The target is an XRE-family antidote protein of a plasmid maintenance system from Geovibrionaceae, or possibly one domain of it. Its site combines an N-terminal stretch with neighboring helices and loops.

Target: MFDRSKITRELSHPGEILKDIYIADTPGLTQQKLAYALGVSFRTINQICNKHRGVTPEVAVRLAKYFNTSPELWLNLQMSYDLQKAERTVDVSNIKPMAV

Starting binder, a 94-residue helical miniprotein: SKKTYKEEVKEFGEELVDALKALEKEVKDKELKKLVKKLIKEAEELLESSPKAVKKFKKSIKKGRRKVFDKPESFDAQAIVALVLAIVLALKDQ

Predicted complex (target, then binder):
């Protein structure tokens, strides 16, 4: 089982992966053209790429179709980012484990 | 303290080596393990802050998309490929 505590590096937001790898690697693609192709607003794509909005399951399905990826790629990117952030900020010291 | 581009590339390489080595221990998928081992070696080259090392690293990420990242062949690889991508953020050129 993978131990997430072994990763000390801050994980990239899925919007950074979308912007810097997938959009950047596709010649001629802009955020506007991507939004049009996906059938979503430009604001949705722009806010994801600027890390102000997460990737929802609906958007993940659209991205997967467009880029020929699994939808799980996008969902796992979002989950990993959110989980690492939560683990570093949420105080659980007052929560007692259930008795086993 | 101030950081130069060379110092930023070196620190990025150090962080990548640590993270990728930890991931490699958990990887069972042959294609993903092969890519992670390659990325470790290339991340070690970033410690010398060479522009060729940065370009080589970015090329390996691009090549990995079609072989591994976009549609991993095994169930175990699906969670790990996302972590690899999230760790190996594209390094800015200077």

Initially, binder helix 1 meets target F2 and R9, helix 3 meets Y22 and D25, and helix 4 lies along L11, S12 and L77. Every structure and outcome here is predicted, and none is measured. Each mutant is compared with the incumbent, the best design so far. Mutated residues are always the binder's.

## Mutant 1

R65→E is disfavored by the calculation. In helix 3, R65 rests against target I21 and Y22 and forms a salt bridge with D25. The mutant has no reliable pose, plausibly because glutamate puts a negative charge beside that aspartate.

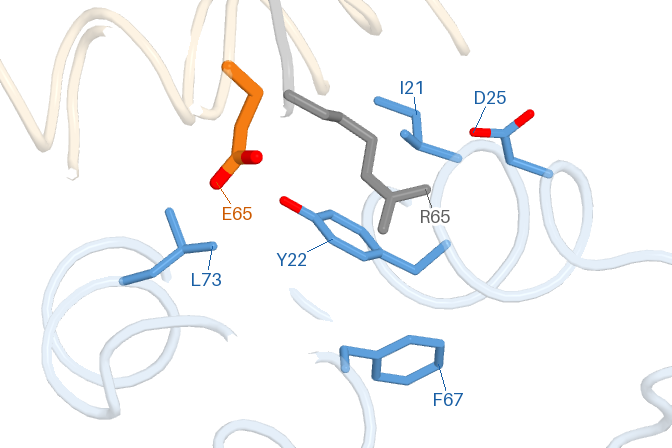
R65→E overlaid on the earlier pose near target I21, Y22 and D25, with the old side chain gray, the new one orange and target residues blue. Only one of the repeated predictions is pictured each time, with dashes for its possible hydrogen bonds; some don't hold up in repeat predictions, and the text doesn't count them.

## Mutant 2

The calculation strongly disfavors A82→L. This helix 4 alanine sits against target N76 and L77, where leucine may not fit. No convincing complex emerges.

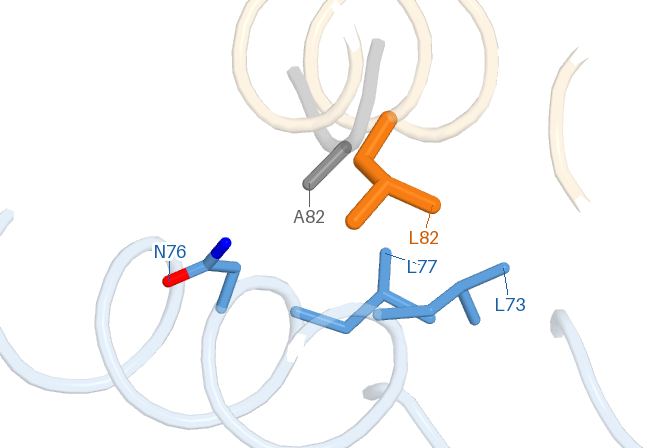
A82→L beside target L73, N76 and L77.

## Mutant 3

L23→W is disfavored. The helix 1 leucine touches target F2, and with tryptophan the binder's placement becomes uncertain. The larger ring may be hard to accommodate.

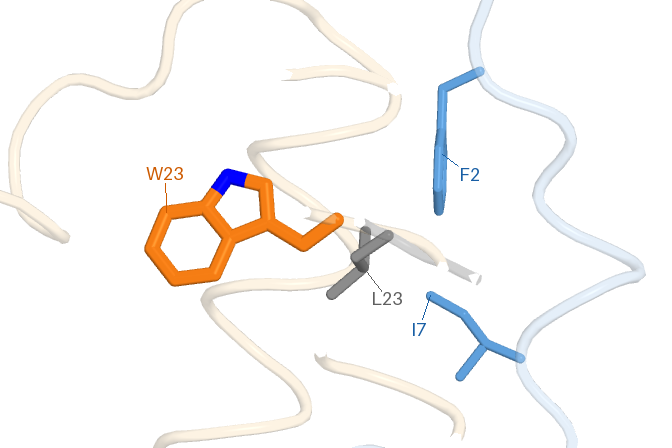
L23→W overlaid on the earlier pose near target F2 and I7.

## Mutant 4

R65→Q + A82→L + L89→F is disfavored by the calculation. Glutamine cannot keep the salt bridge to target D25, and helix 4 gains bulk facing N76 and L77, and also S12 and E16. No dependable pose remains. A82→L is harmful alone, but the blame here cannot be divided.

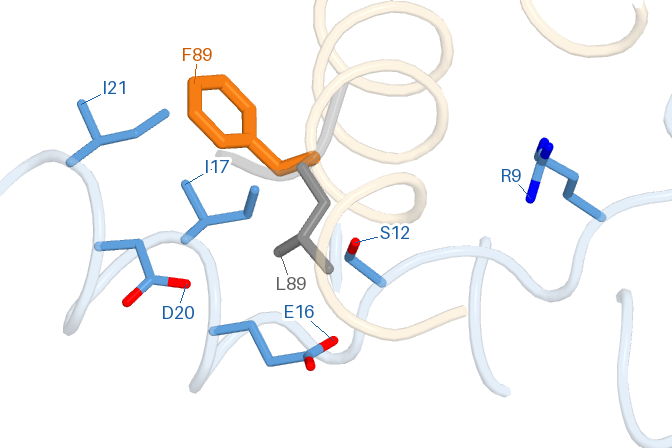
L89→F near target S12, E16, I17 and I21.

## Mutant 5

L89→D is heavily disfavored. Leucine lies against target S12 and E16, so aspartate would trade nonpolar packing for likely charge repulsion. The binder cannot be placed with confidence.

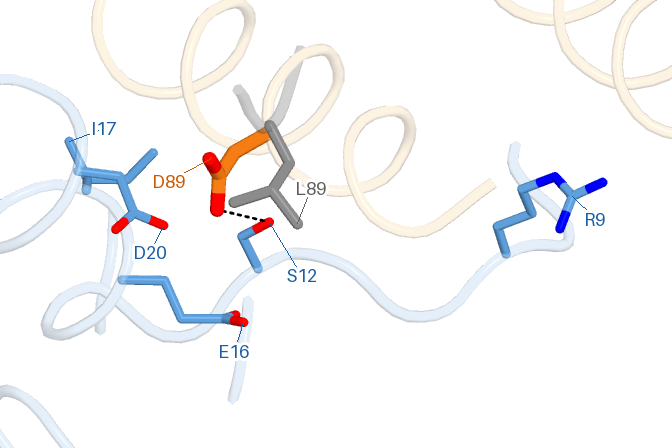
L89→D near target S12, E16 and D20.

## Mutant 6

The calculation favors A86→S, which becomes the incumbent. Like alanine, this helix 4 serine touches target L11 and hydrogen-bonds through its backbone to S12, although the bond between the two backbones disappears. Binder R66 gains a salt bridge to target D25, while binder L23 and E26 leave F2. A small polar residue seems to suit this spot, though these mixed changes give no single cause.

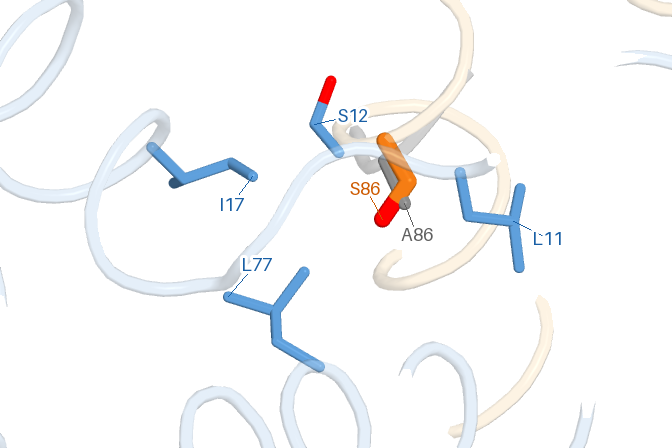
A86→S beside target L11 and S12.

## Mutant 7

L89→A is favored and carried forward. In the incumbent, leucine contacts target E16, I17 and I21, whereas alanine touches only I21. The pose shifts, and binder D70 and Q78 gain hydrogen bonds to target S70 and N76, respectively. Removing bulk may let helix 4 settle more comfortably.

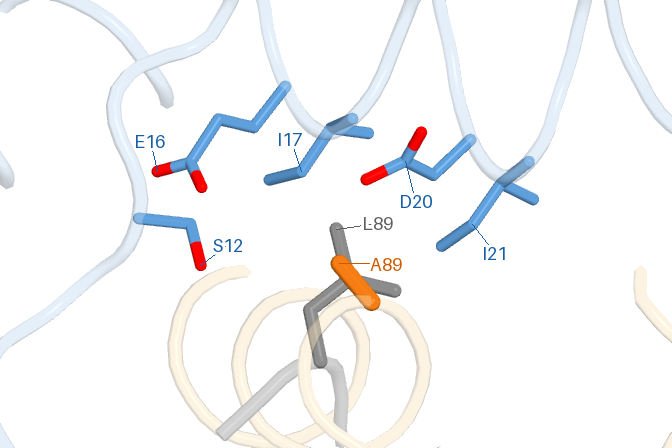
L89→A near target E16, I17 and I21.

## Mutant 8

The calculation disfavors F12→H. Either ring in helix 1 lies against target R9, and binder D76 even gains a salt bridge to target R4. The contacts do not explain this result.

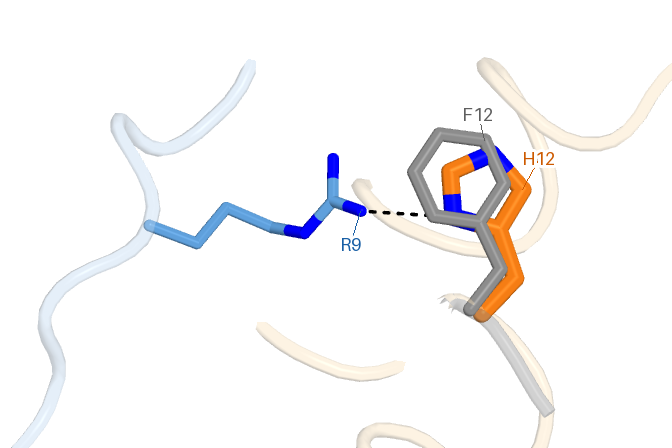
F12→H beside target R9.

## Mutant 9

F12→H + L39→W + A79→I is favored by the calculation, and all three mutations are kept. H12 still touches target R9, while position 39, in helix 2, has no consistent target contact before or after. In helix 4, A79 touches target F2 and R4, whereas I79 reaches R4 and S80. Binder F75 also gains target L83. Since F12→H is disfavored alone, fuller packing around I79 is a plausible explanation, but that mutation is never isolated.

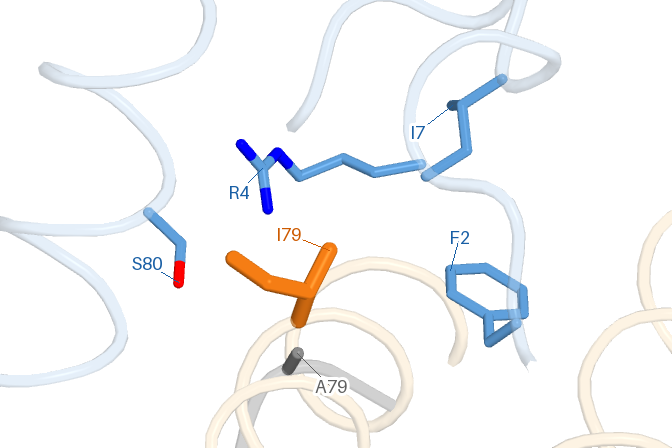
A79→I among target F2, R4, I7 and S80.

## Mutant 10

S86→R is strongly disfavored. Serine nestles against target L11 and S12 and now hydrogen-bonds to the S12 backbone. Arginine gains a salt bridge to E16 but gives up that hydrogen bond and L11, while binder L83 and L85 lose target L11 and I21, respectively. The long side chain probably disturbs a close fit.

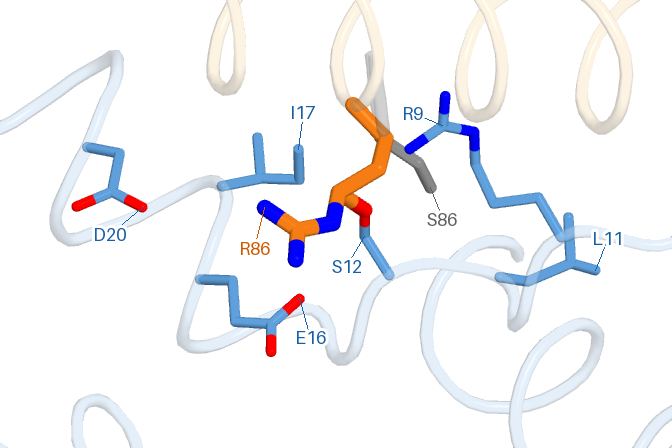
S86→R near target L11, S12 and E16.

## Mutant 11

For F69→K, the calculation is sharply unfavorable. The helix 3 phenylalanine only grazes target L73, and lysine contacts T69 instead. Binder R65 loses its salt bridge to target D25, and binder D70 loses contacts with T69 and S70. The ring may help position its neighbors.

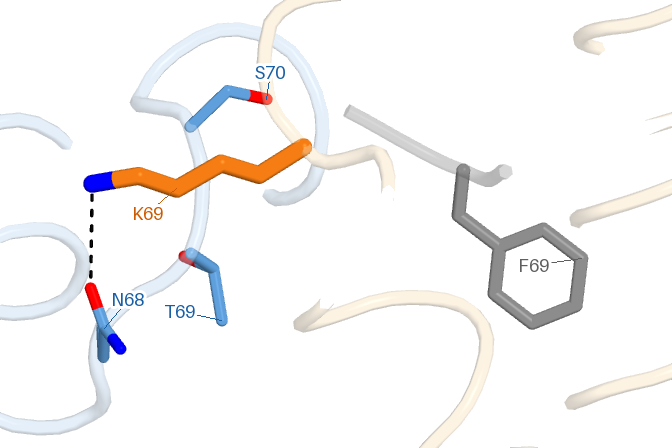
F69→K near target N68, T69 and S70, with the old binder overlaid on the new pose.

## Mutant 12

E15→F + R65→Y + V88→L is disfavored by a wide margin. In helix 1, E15 skims target T8 and R9, whereas phenylalanine reaches F2 and I7. Y65 keeps Y22 and adds I21, but replaces the D25 salt bridge with a hydrogen bond. In helix 4, L88 makes less contact with target I21 than valine does, and the pose shifts. Losing arginine could matter, as in earlier mutants, but the three effects are entangled.

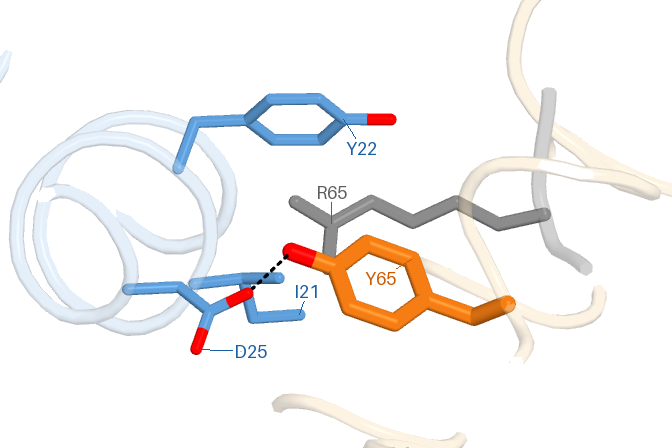
R65→Y beside target I21, Y22 and D25.

## Mutant 13

The calculation disfavors D76→G. Aspartate, in helix 4, touches target F2, while glycine makes no lasting contact. Binder F75 also loses target M79. Glycine's flexibility may loosen this part of the helix.

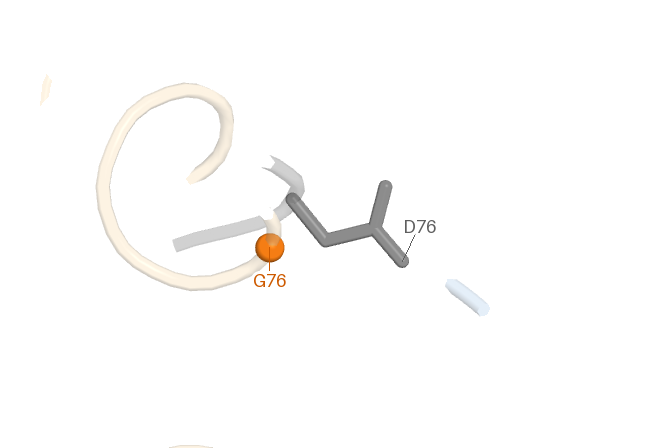
D76→G, with the old binder overlaid on the new pose.

## Mutant 14

D70→N is favored and becomes the incumbent. This helix 3 position keeps its contact with target T69 and its hydrogen bonds with S70, and now also packs against S70. Binder I79 gains target M79, though binder A22 leaves F2. A neutral amide may be easier to bury than a carboxylate while bonding just as well.

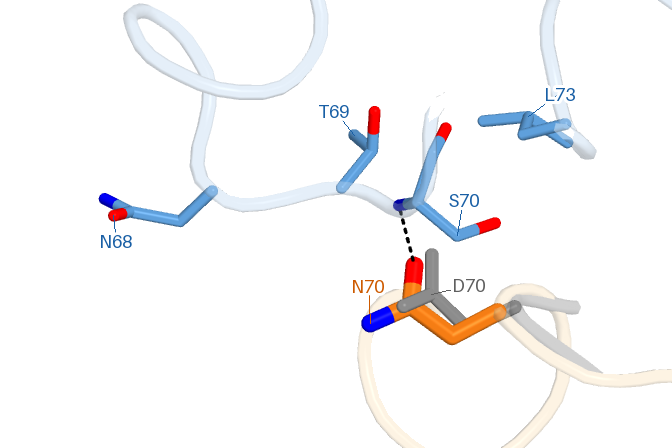
D70→N beside target N68, T69 and S70.

## Mutant 15

D76→I is strongly disfavored by the calculation. Although more hydrophobic, isoleucine fails to keep aspartate's contact with target F2. Binder K62 and N70 also lose hydrogen bonds to the backbones of target D25 and S70. With glycine disfavored too, aspartate's shape or charge appears to matter.

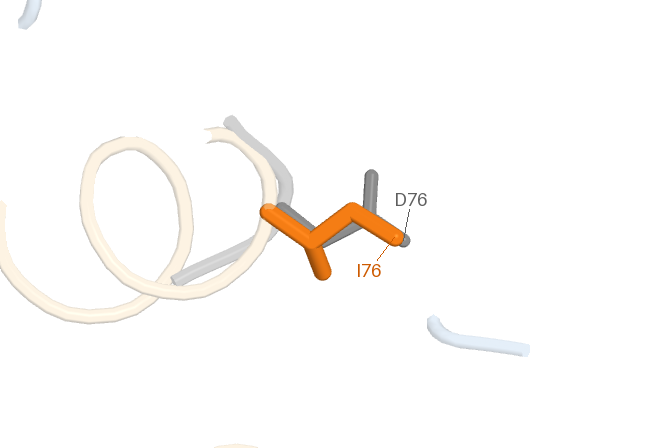
D76→I, with the old binder overlaid on the new pose.

## Mutant 16

The calculation weighs heavily against K62→Y. The helix 3 lysine lies on target D25 and hydrogen-bonds to its backbone, whereas tyrosine contacts I21. The pose shifts, and binder E15 loses its salt bridge to target R9. A flexible, positive side chain seems better matched to this acidic spot.

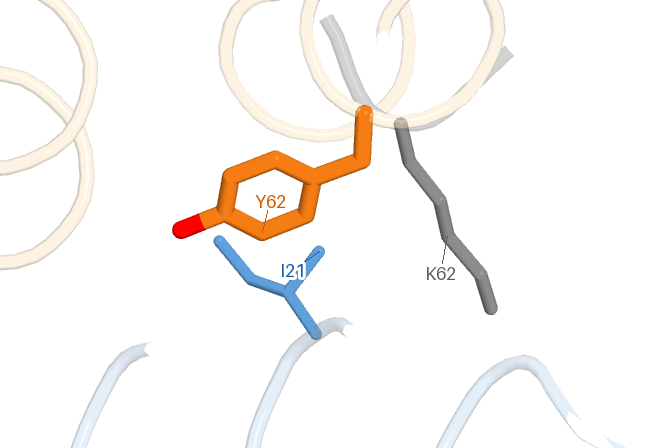
K62→Y near target I21, with the old binder overlaid on the new pose.

## Mutant 17

E15→A + A22→I + Q78→K is strongly disfavored. A15 gives up the salt bridge to target R9, while I22, also in helix 1, makes fuller contact with F2. In helix 4, K78 pairs with target E72 and bonds to N76 through its backbone, replacing glutamine's side-chain bond. The pose shifts, and binder H12 and K62 lose hydrogen bonds to target R9 and D25. These losses may outweigh the gains, though no mutation can be singled out.

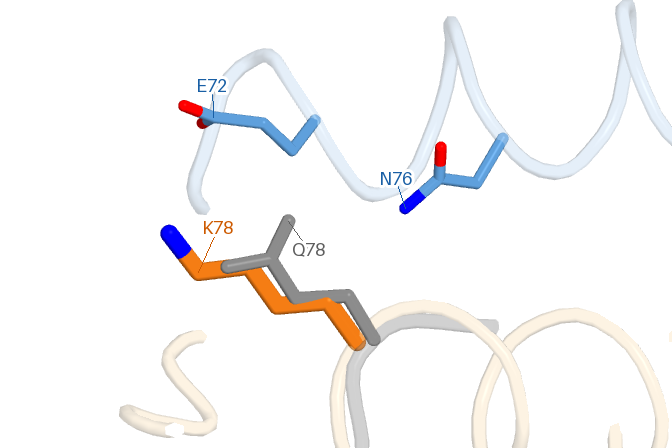
Q78→K near target E72 and N76, with the old binder overlaid on the new pose.

## What the target wants

The best design overall is mutant 14, carrying F12→H + L39→W + D70→N + A79→I + A86→S + L89→A. The calculation favors it strongly over the start and models its interface confidently.

Final binder: SKKTYKEEVKEHGEELVDALKALEKEVKDKELKKLVKKWIKEAEELLESSPKAVKKFKKSIKKGRRKVFNKPESFDAQIIVALVLSIVAALKDQ

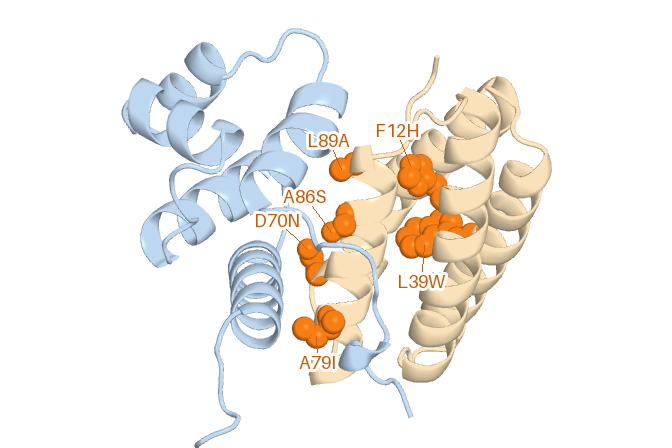
The final complex, with the target pale blue, the binder pale orange and side chains that differ from the start as orange spheres.

The predictions favor a largely nonpolar helix 4. Binder F75, I79 and I80 cover the patch formed by target F2, R4, M79 and L83. Binder L83 meets target I7 and L11, while L85 and V88 meet I21. Small residues are preferred along the rest of this face: alanine at 82 and 89, and serine at 86 beside target S12.

Polar contacts surround this core. The predictions favor positive K62 and R65 facing target D25, and neutral N70 at the loop holding T69 and S70. Binder H12 and E15 engage target R9, and Q78 bonds to N76, though histidine is favored only in combination. Binder F69 and D76 are best retained despite their modest contacts.

The changes to avoid, by these predictions, are acids at 65 or 89, large side chains at 82 or 86, tryptophan at 23 and tyrosine at 62. A new salt bridge is no guarantee of better predicted binding, especially when it displaces existing packing and hydrogen bonds.